The surface this antibody Fv covers on its target, a DNA repair protein from Vibrionaceae, is made of helices and adjoining loops, where leucine and methionine side chains lie among amides, acidic groups and a lysine. All structures and binding outcomes here come from computed models of the complex, and none from measurement.

Target sequence: MSEDKTLYSGFEPQMTLDDLMNSQCTLPLSDPDYLSPTPEQIKWLRVYLGLSQAKLGYFLGKTVSPKGCSIVRKWETASDKKEHREIDANAWRRMLYAANLASPEDDIKQVR

Starting design: VH: QITLKESGPTLVKPTQTLTLTCTVSGFSVTNYGVHWIRQPPGKALEWLGVIEWDDDKDYNAAFMSRLTITKDNSKNQVVLTMNNMDPVDTATYYCARSYIRRNLFAYWGQGTLVTVSS VL: DIQMTQSPSSLSASVGDRVTITCKASQDIYDKLAWYQQKPGKAPKLLIMDASTRATGVPDRFSGSGYGTDFTFTISSLQPEDIATYFCQQYYSTPFTFGQGTKLEIK

Modelled complex:
């Protein structure tokens, strides 16, 4: 294991930046091997950005109430639960841009 | 654990062909490209080329007339072949892998020094 | 080919000093620049990607900045274990190219 596991308290993140950077969810949307992120990957990147679910909702232009952003909560709900909702690919890509883990310039270059 | 390891001869005579094998573990060469990079003693690293997950290849133009990169998916190995070796080709040779479909090198082999001398 | 010009070629500093190394690309590479550390007899180690993002496990005293052609790598407080050669790499277009390196020593 290439990373220290002491960060698994509470949230219990099992992944590192390296794990995310090796995942198919970081591929451009134009790549036929792109796969939507898991709830764990979405939560990991939101925490990496330093954003609450409500603030991520504001950033992505989603409806936010005083109780927070329900769509972000549903994206982060385990995929075997009925309330789970898959994140739209463009919202996920925007999070990657904000983290400097992807760029619009690279995405355009890949299709030219 | 992701590892890469270069193997092959450490001494080559001028004009001979160098063959190096990169044996990888912790990932499949069908999912990640493998790059070859060399470092002459005391000098900058030089990117030689890549064989991608889908067998697409890209070579540094400075070497492409004498360079071939191939792979064996079943053995999880990538092979560098460089013809017509010269003393200026004396270098430590590395195989390396980036993150998925990127071109910065997060994982490196330990390197193997190849000396070209008569 | 994109040339990467790195300066200085060598640097001597004391423990605790702020160290700055620069890298200049011969053409616009946007943020497609990585920084590596290489200790004698060892393979390079990735420190910084996309000009400013630290790789996993890299201490926060290491940082990078820049966009376009001019890039800076900084060690905010030099430690004894930071003795190494540091170099940049562009990965905007092939052939991918590297700086000549900056050899860092503790005086």
């Amino acid at each position: 294991m290439s990373e220290d596991k002491t960060l698994y308290s509470g949230f219990e993140p099992q992944m590192t930046l390296d794990d995310l950077m090796n995942s198919q969810c970081t591929l451009p949307l134009s790549d036929p091997d792109y796969l939507s992120p898991t709830p764990e990957q979405i939560k990991w990147l939101r925490v990496y950005l330093g954003l609450s679910q409500a603030k991520l909702g504001y950033f992505l232009g989603k409806t936010v109430s005083p109780k927070g952003c329900s769509i972000v909560r549903k994206w982060e709900t385990a995929s075997d639960k009925k309330e789970h909702r898959e994140i739209d690919a463009n919202a996920w890509r925007r999070m990657l841009y904000a983290a400097n883990l992807a760029s619009p310039e690279d995405d355009i270059k890949q299709v030219r | 654990q992701i590892t890469l390891k270069e193997s092959g001869p450490t001494l080559v005579k001028p004009t001979q062909t160098l063959t190096l094998t990169c044996t990888v573990s912790g990932f499949s060469v069908t999912n990640y490209g493998v790059h070859w990079i060399r470092q002459p003693p005391g000098k900058a690293l030089e990117w030689l080329g890549v064989i991608e997950w889908d067998d697409d290849k890209d070579y540094n133009a400075a070497f492409m007339s004498r360079l071939t990169i191939t792979k064996d998916n079943s053995k999880n190995q990538v092979v560098l072949t460089m013809n017509n070796m010269d003393p200026v080709d004396t270098a430590t040779y590395y195989c390396a892998r980036s993150y998925i479909r990127r071109n910065l090198f997060a994982y490196w082999g330990q390197g193997t020094l190849v000396t070209v001398s008569s | 080919d994109i040339q990467m010009t790195q300066s200085p070629s060598s640097l001597s500093a004391s423990v605790g000093d702020r160290v700055t190394i620069t890298c200049k690309a011969s053409q616009d590479i946007y943020d497609k620049l990585a920084w590596y550390q290489q200790k004698p007899g060892k393979a390079p180690k990735l420190l910084i990607m996309d000009a400013s993002t630290r790789a996993t496990g890299v201490p926060d005293r290491f940082s990078g900045s820049g966009y376009g052609t001019d890039f800076t790598f900084t060690i905010s407080s030099l430690q004894p274990e930071d003795i190494a050669t540091y170099f940049c790499q562009q990965y905007y277009s092939t052939p991918f190219t590297f700086g000549q390196g900056t050899k860092l020593e503790i005086k």

HC and LC mark residues of the antibody's heavy and light chains, and residues without a chain label belong to the target. Numbering is sequential along each chain and follows no antibody scheme. Each step mutates the best design so far, the incumbent, and is compared with it.

Step 1. Should we worry that HC Y32S with HC Y99L might wreck binding?

Result: Yes, binding is predicted to worsen. In the incumbent, HC Y32 in CDR-H1 hydrogen-bonds to the backbone of N22, while HC Y99 in CDR-H3 hydrogen-bonds to D18 and rests against D18 and M21. The variant cannot be placed reliably, so its contacts are unknown. Serine's short reach and leucine's lack of a hydroxyl could each contribute. Neither mutation is kept.

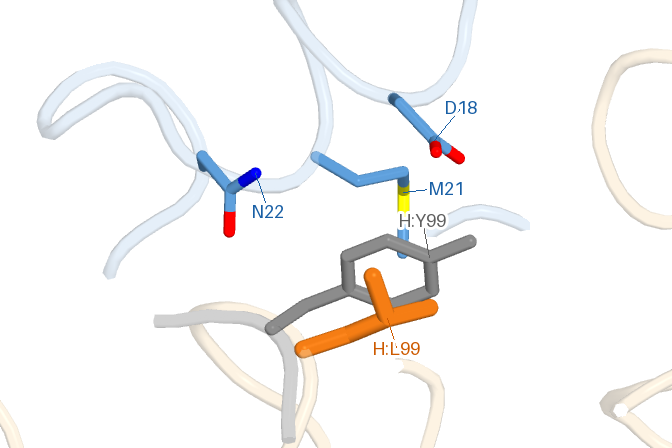
HC Y99L is overlaid on the incumbent's pose near D18, M21 and N22, with the old side chain gray, the new one orange and target residues blue. In every panel, a dashed line is a polar contact in that particular model; only those that persist from model to model count as bonds in the text.

Step 2. Does LC M49Y favour binding or disfavour it?

Result: The prediction disfavours it. LC M49, a framework residue, lies against the hydrophobic L17 and M21. No dependable pose emerges with tyrosine, but a rigid ring may fit poorly where flexible methionine can adapt. The incumbent stays.

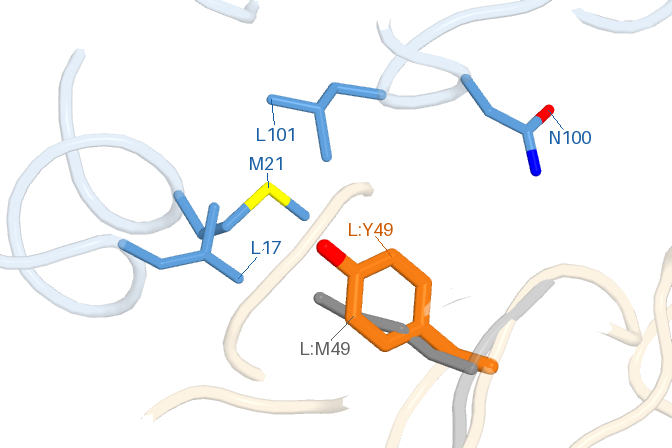
LC M49Y is overlaid on the incumbent's pose beside L17, M21, N100 and L101.

Step 3. Do HC Y99F and LC D31K confer improved recognition of the target?

Result: No, predicted recognition worsens. Phenylalanine keeps the ring of HC Y99 but has no hydroxyl to offer D18. Lysine reverses the charge of LC D31, a CDR-L1 residue that only grazes N100. The modelled complex is too uncertain to show new contacts, and either mutation could be responsible. Both are dropped.

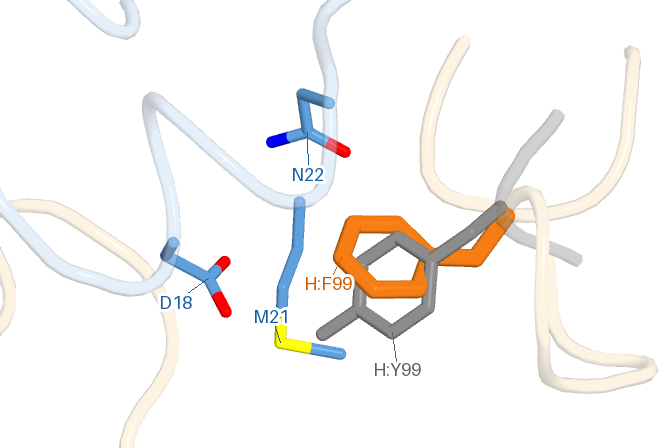
HC Y99F is shown with D18, M21 and N22.

Step 4. In which direction does affinity for the target move with HC L104F?

Result: Sharply upward, by prediction. Neither leucine nor phenylalanine at this CDR-H3 position keeps in contact with the target. Elsewhere, LC Y92 gains packing against K109 and HC R102 loses its packing against M21. These shifts do not explain so large a gain, though the ring might brace the loop from within the antibody. This variant becomes the incumbent.

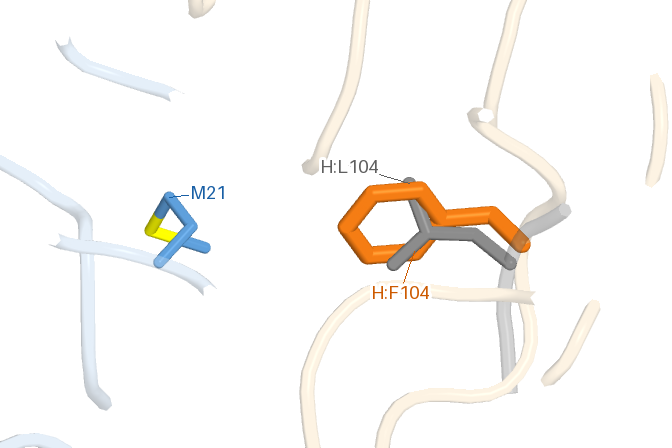
HC L104F is shown with the target's M21.

Step 5. Is there reason to fear that LC D50N might spoil binding?

Result: No, it is expected to enhance binding greatly. LC D50 in CDR-L2 hardly meets N100, whereas LC N50 hydrogen-bonds with it through contacts involving each residue's backbone. LC K32 also gains a hydrogen bond to S103, and LC Y92 trades packing against K109 for a backbone hydrogen bond. A neutral amide, able to donate as well as accept hydrogen bonds, probably suits this target loop better than a carboxylate. The mutation is carried forward.

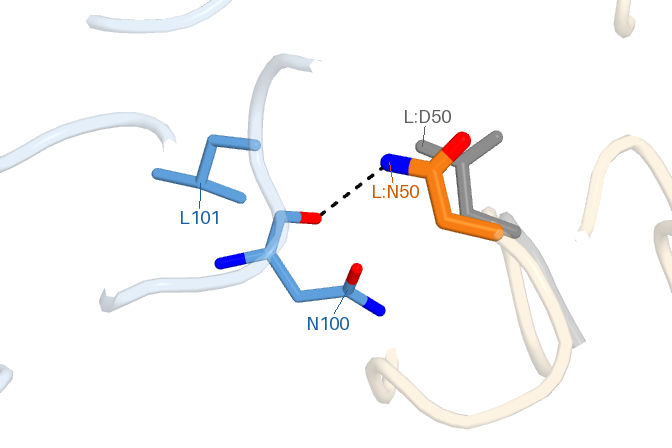
LC D50N is shown beside N100 and L101.

Step 6. Do LC D31N and LC Y92D together favour binding or disfavour it?

Result: They favour it in the model. LC N31 hydrogen-bonds to N100, which the aspartate only brushes. In CDR-L3, LC D92 keeps the backbone hydrogen bond to K109 and adds a salt bridge to that lysine. The HC I100 backbone gains a hydrogen bond to N22, while HC Y107 loses one to D18. Each new side chain plausibly complements its partner, but their contributions cannot be separated. Both join the incumbent.

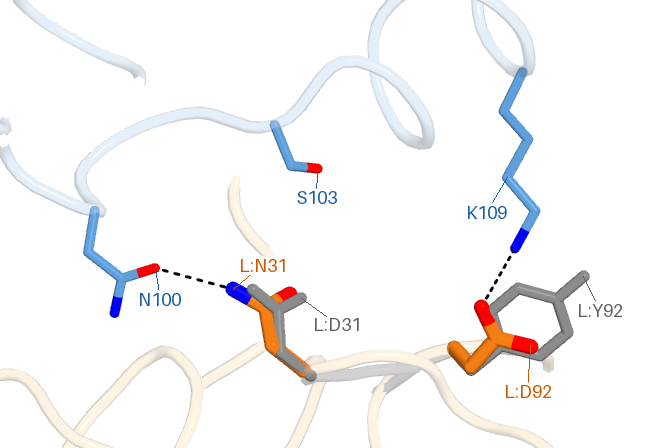
LC Y92D and LC D31N are shown with N100, S103 and K109.

Step 7. Do HC Y32F and LC S93G confer improved recognition of the target?

Result: No, predicted recognition is about the same. HC F32 still packs against N22 but loses tyrosine's hydrogen bond to its backbone. LC G93 in CDR-L3, like the serine, only skims K109, and LC K32 gains packing against D106. The HC Y32 hydroxyl seems dispensable, at least in this pairing. The incumbent is retained.

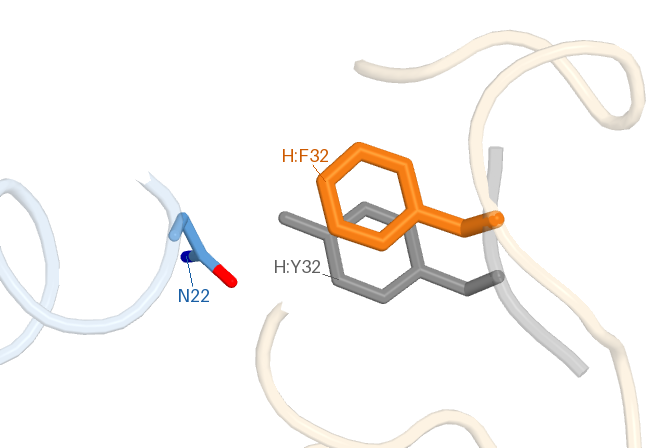
HC Y32F is shown next to N22.

Step 8. Which way does affinity move with HC R101Y?

Result: Steeply downward, by prediction. HC R101 in CDR-H3 lies against L27 and D33 and forms salt bridges with the target's D31 and D33. Tyrosine packs against L27, P28 and Q110 and hydrogen-bonds to Q110, but the salt bridges vanish. HC R102 picks up contacts with M21 and T26, while HC I100 loses its backbone bond to N22. The new contacts apparently cannot replace a positive charge beside this acidic loop. Arginine stays.

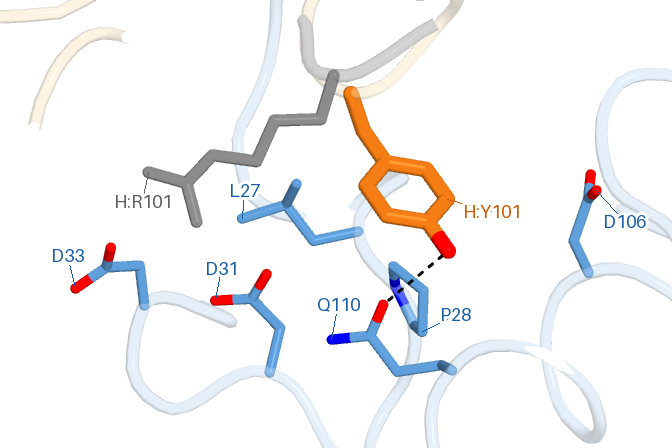
HC R101Y is shown among the target's L27, P28, D31, D33, D106 and Q110.

Step 9. Should we worry that HC I100L might damage binding?

Result: No, it seems to leave predicted binding alone. Leucine at this CDR-H3 position preserves the backbone hydrogen bonds with M21 and N22 and the packing against N22, Q24 and L27. A hydrophobic side chain of equal size appears to serve as well despite its different branching. The incumbent keeps isoleucine.

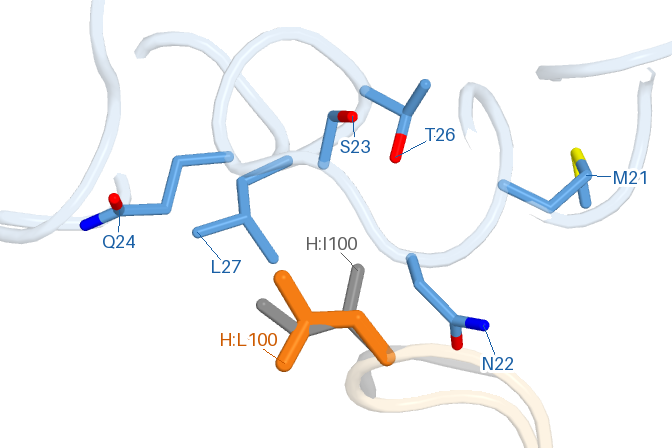
HC I100L is shown with M21, N22, S23, Q24, T26 and L27.

Step 10. Does HC R101H favour binding or disfavour it?

Result: The prediction strongly disfavours it. Histidine retains packing against L27 and D33, but a hydrogen bond to the target's D31 replaces the salt bridges. HC I100 also loses its backbone bond with M21, and HC R102 its bond to the L101 backbone. Shorter and mostly uncharged at neutral pH, histidine is probably a poor partner for the aspartates. It is not kept.

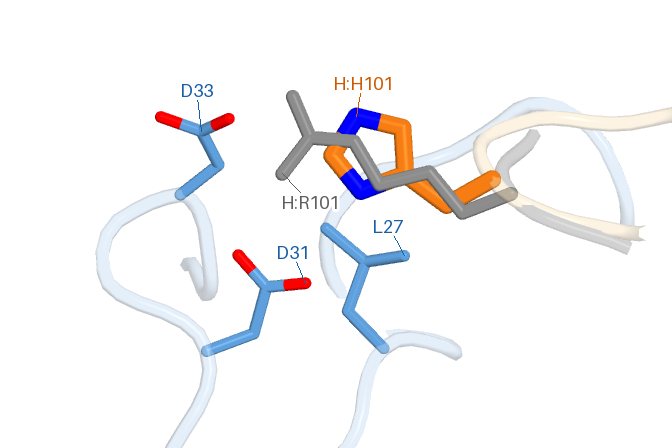
HC R101H is shown with the target's L27, D31 and D33.

Step 11. Do HC Y99V and HC R102F improve recognition of the target?

Result: No, predicted recognition is far worse. Valine lacks the ring and hydroxyl that HC Y99 presents to D18 and M21. Phenylalanine lacks the polar side chain of HC R102, a CDR-H3 residue that hydrogen-bonds to the L101 backbone. The variant has no trustworthy pose, and the loss cannot be assigned to either mutation alone. The incumbent stands.

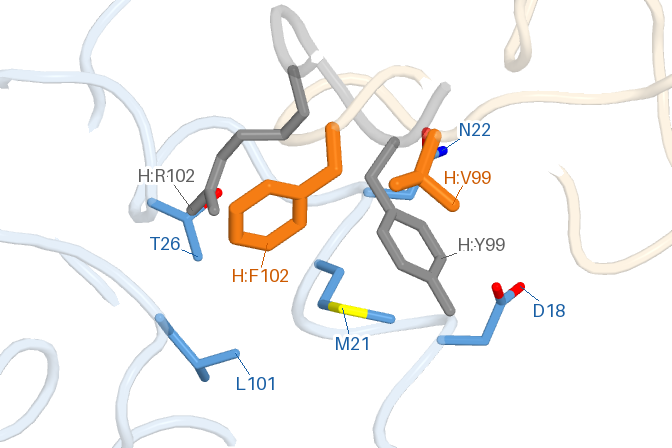
HC Y99V and HC R102F are shown with D18, M21, N22, T26 and L101.

Step 12. In which direction does affinity move with HC Y99S?

Result: Far downward, according to the model. Its placement on the target is uncertain, so no new contacts can be read. Serine has a hydroxyl but is probably too short to reach D18 and cover M21 as tyrosine does. This single mutation shows that the position matters in its own right, in keeping with the paired steps that put leucine, phenylalanine or valine there. Tyrosine stays.

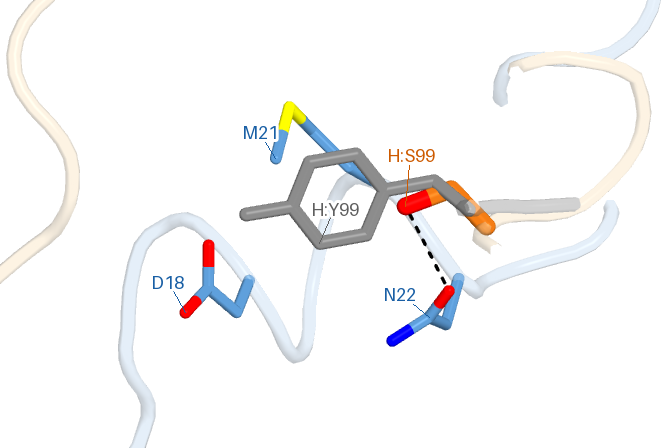
HC Y99S is shown near D18, M21 and N22.

Step 13. Is there cause for concern that HC R101N with HC R102H might wreck binding?

Result: Yes, binding is predicted to worsen greatly. HC N101 keeps only the packing against L27, and HC H102 rests on M21 instead of bonding to the L101 backbone. HC I100 loses its backbone bond to N22 and its packing against Q24, and LC D92 loses its backbone bond to K109. The missing salt bridges are a plausible cause, although this pair does not isolate them. Both mutations are discarded.

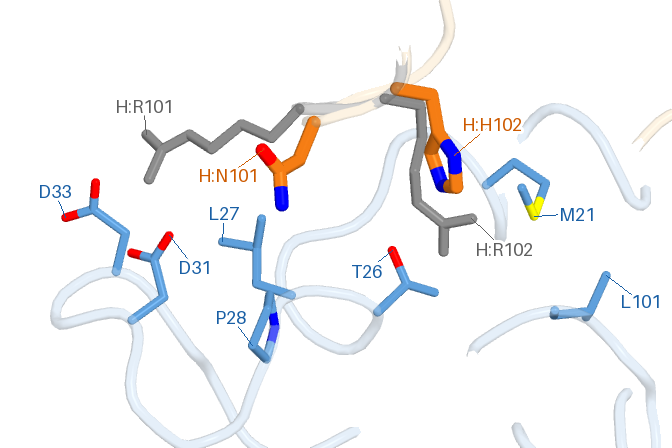
HC R101N and HC R102H are shown with the target's M21, T26, L27, P28, D31, D33 and L101.

Step 14. Does HC R101A favour binding or disfavour it?

Result: It is computed to disfavour binding heavily. Alanine makes only glancing contact with L27 and gives up the salt bridges, and HC I100 again loses its backbone bond to N22. Since a small side chain fares badly just as bulky rings do, missing charge seems a likelier explanation than crowding. The incumbent is unchanged.

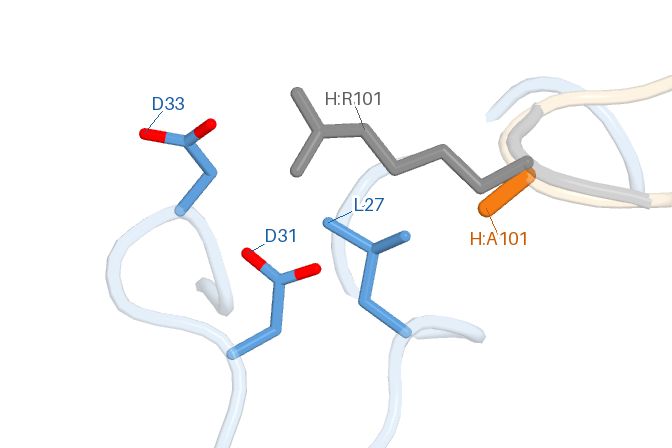
HC R101A is shown beside the target's L27, D31 and D33.

Step 15. Does HC R101K confer improved recognition of the target?

Result: No, modelled recognition is essentially unaffected. Lysine keeps the salt bridges with the target's D31 and D33 and packs against L27 and D31, while HC R102 gains a hydrogen bond to T26. This supports the inference that the acidic loop needs a long, positive side chain. With no clear gain, the incumbent keeps arginine.

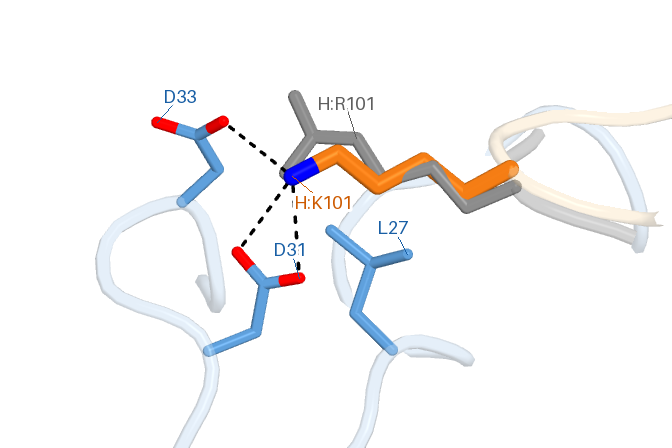
HC R101K is shown with the target's L27, D31 and D33.

The best design overall is the incumbent from step 6, carrying HC L104F, LC D31N, LC D50N and LC Y92D. It is predicted to bind far better than the start, and its interface is modelled with confidence.

Final design: VH: QITLKESGPTLVKPTQTLTLTCTVSGFSVTNYGVHWIRQPPGKALEWLGVIEWDDDKDYNAAFMSRLTITKDNSKNQVVLTMNNMDPVDTATYYCARSYIRRNFFAYWGQGTLVTVSS VL: DIQMTQSPSSLSASVGDRVTITCKASQDIYNKLAWYQQKPGKAPKLLIMNASTRATGVPDRFSGSGYGTDFTFTISSLQPEDIATYFCQQYDSTPFTFGQGTKLEIK

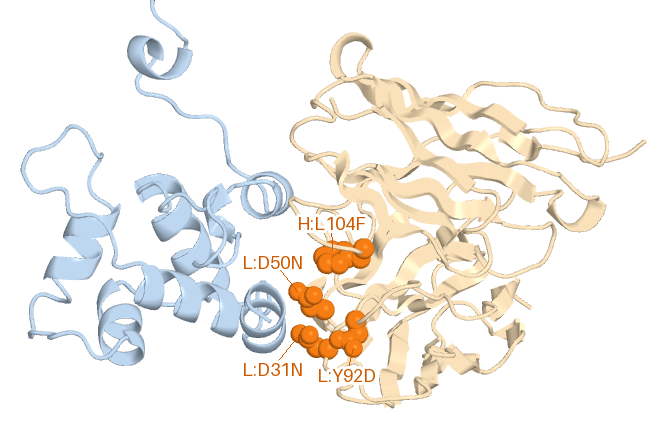
The whole final complex is shown with the target pale blue, the binder pale orange and the side chains that differ from the start as orange spheres.

On the heavy chain, the predictions favour tyrosine at HC 99 against D18 and M21, isoleucine or leucine at HC 100 against N22, Q24 and L27, and arginine or lysine at HC 101 facing the target's D31 and D33. Phenylalanine is preferred to leucine at HC 104, presumably through an indirect effect. Tyrosine or phenylalanine appears acceptable at HC 32, beside N22. HC R102 bonds to the L101 backbone, but it is never varied alone, so its own importance is uncertain.

On the light chain, they favour methionine at LC 49 against L17 and M21, and asparagine at LC 50 beside N100. Asparagine at LC 31, also beside N100, and aspartate at LC 92, opposite K109, are favoured as a pair. The changes they argue against are removing the positive charge at HC 101, replacing the tyrosine at HC 99, putting tyrosine at LC 49 and leaving aspartate at LC 50.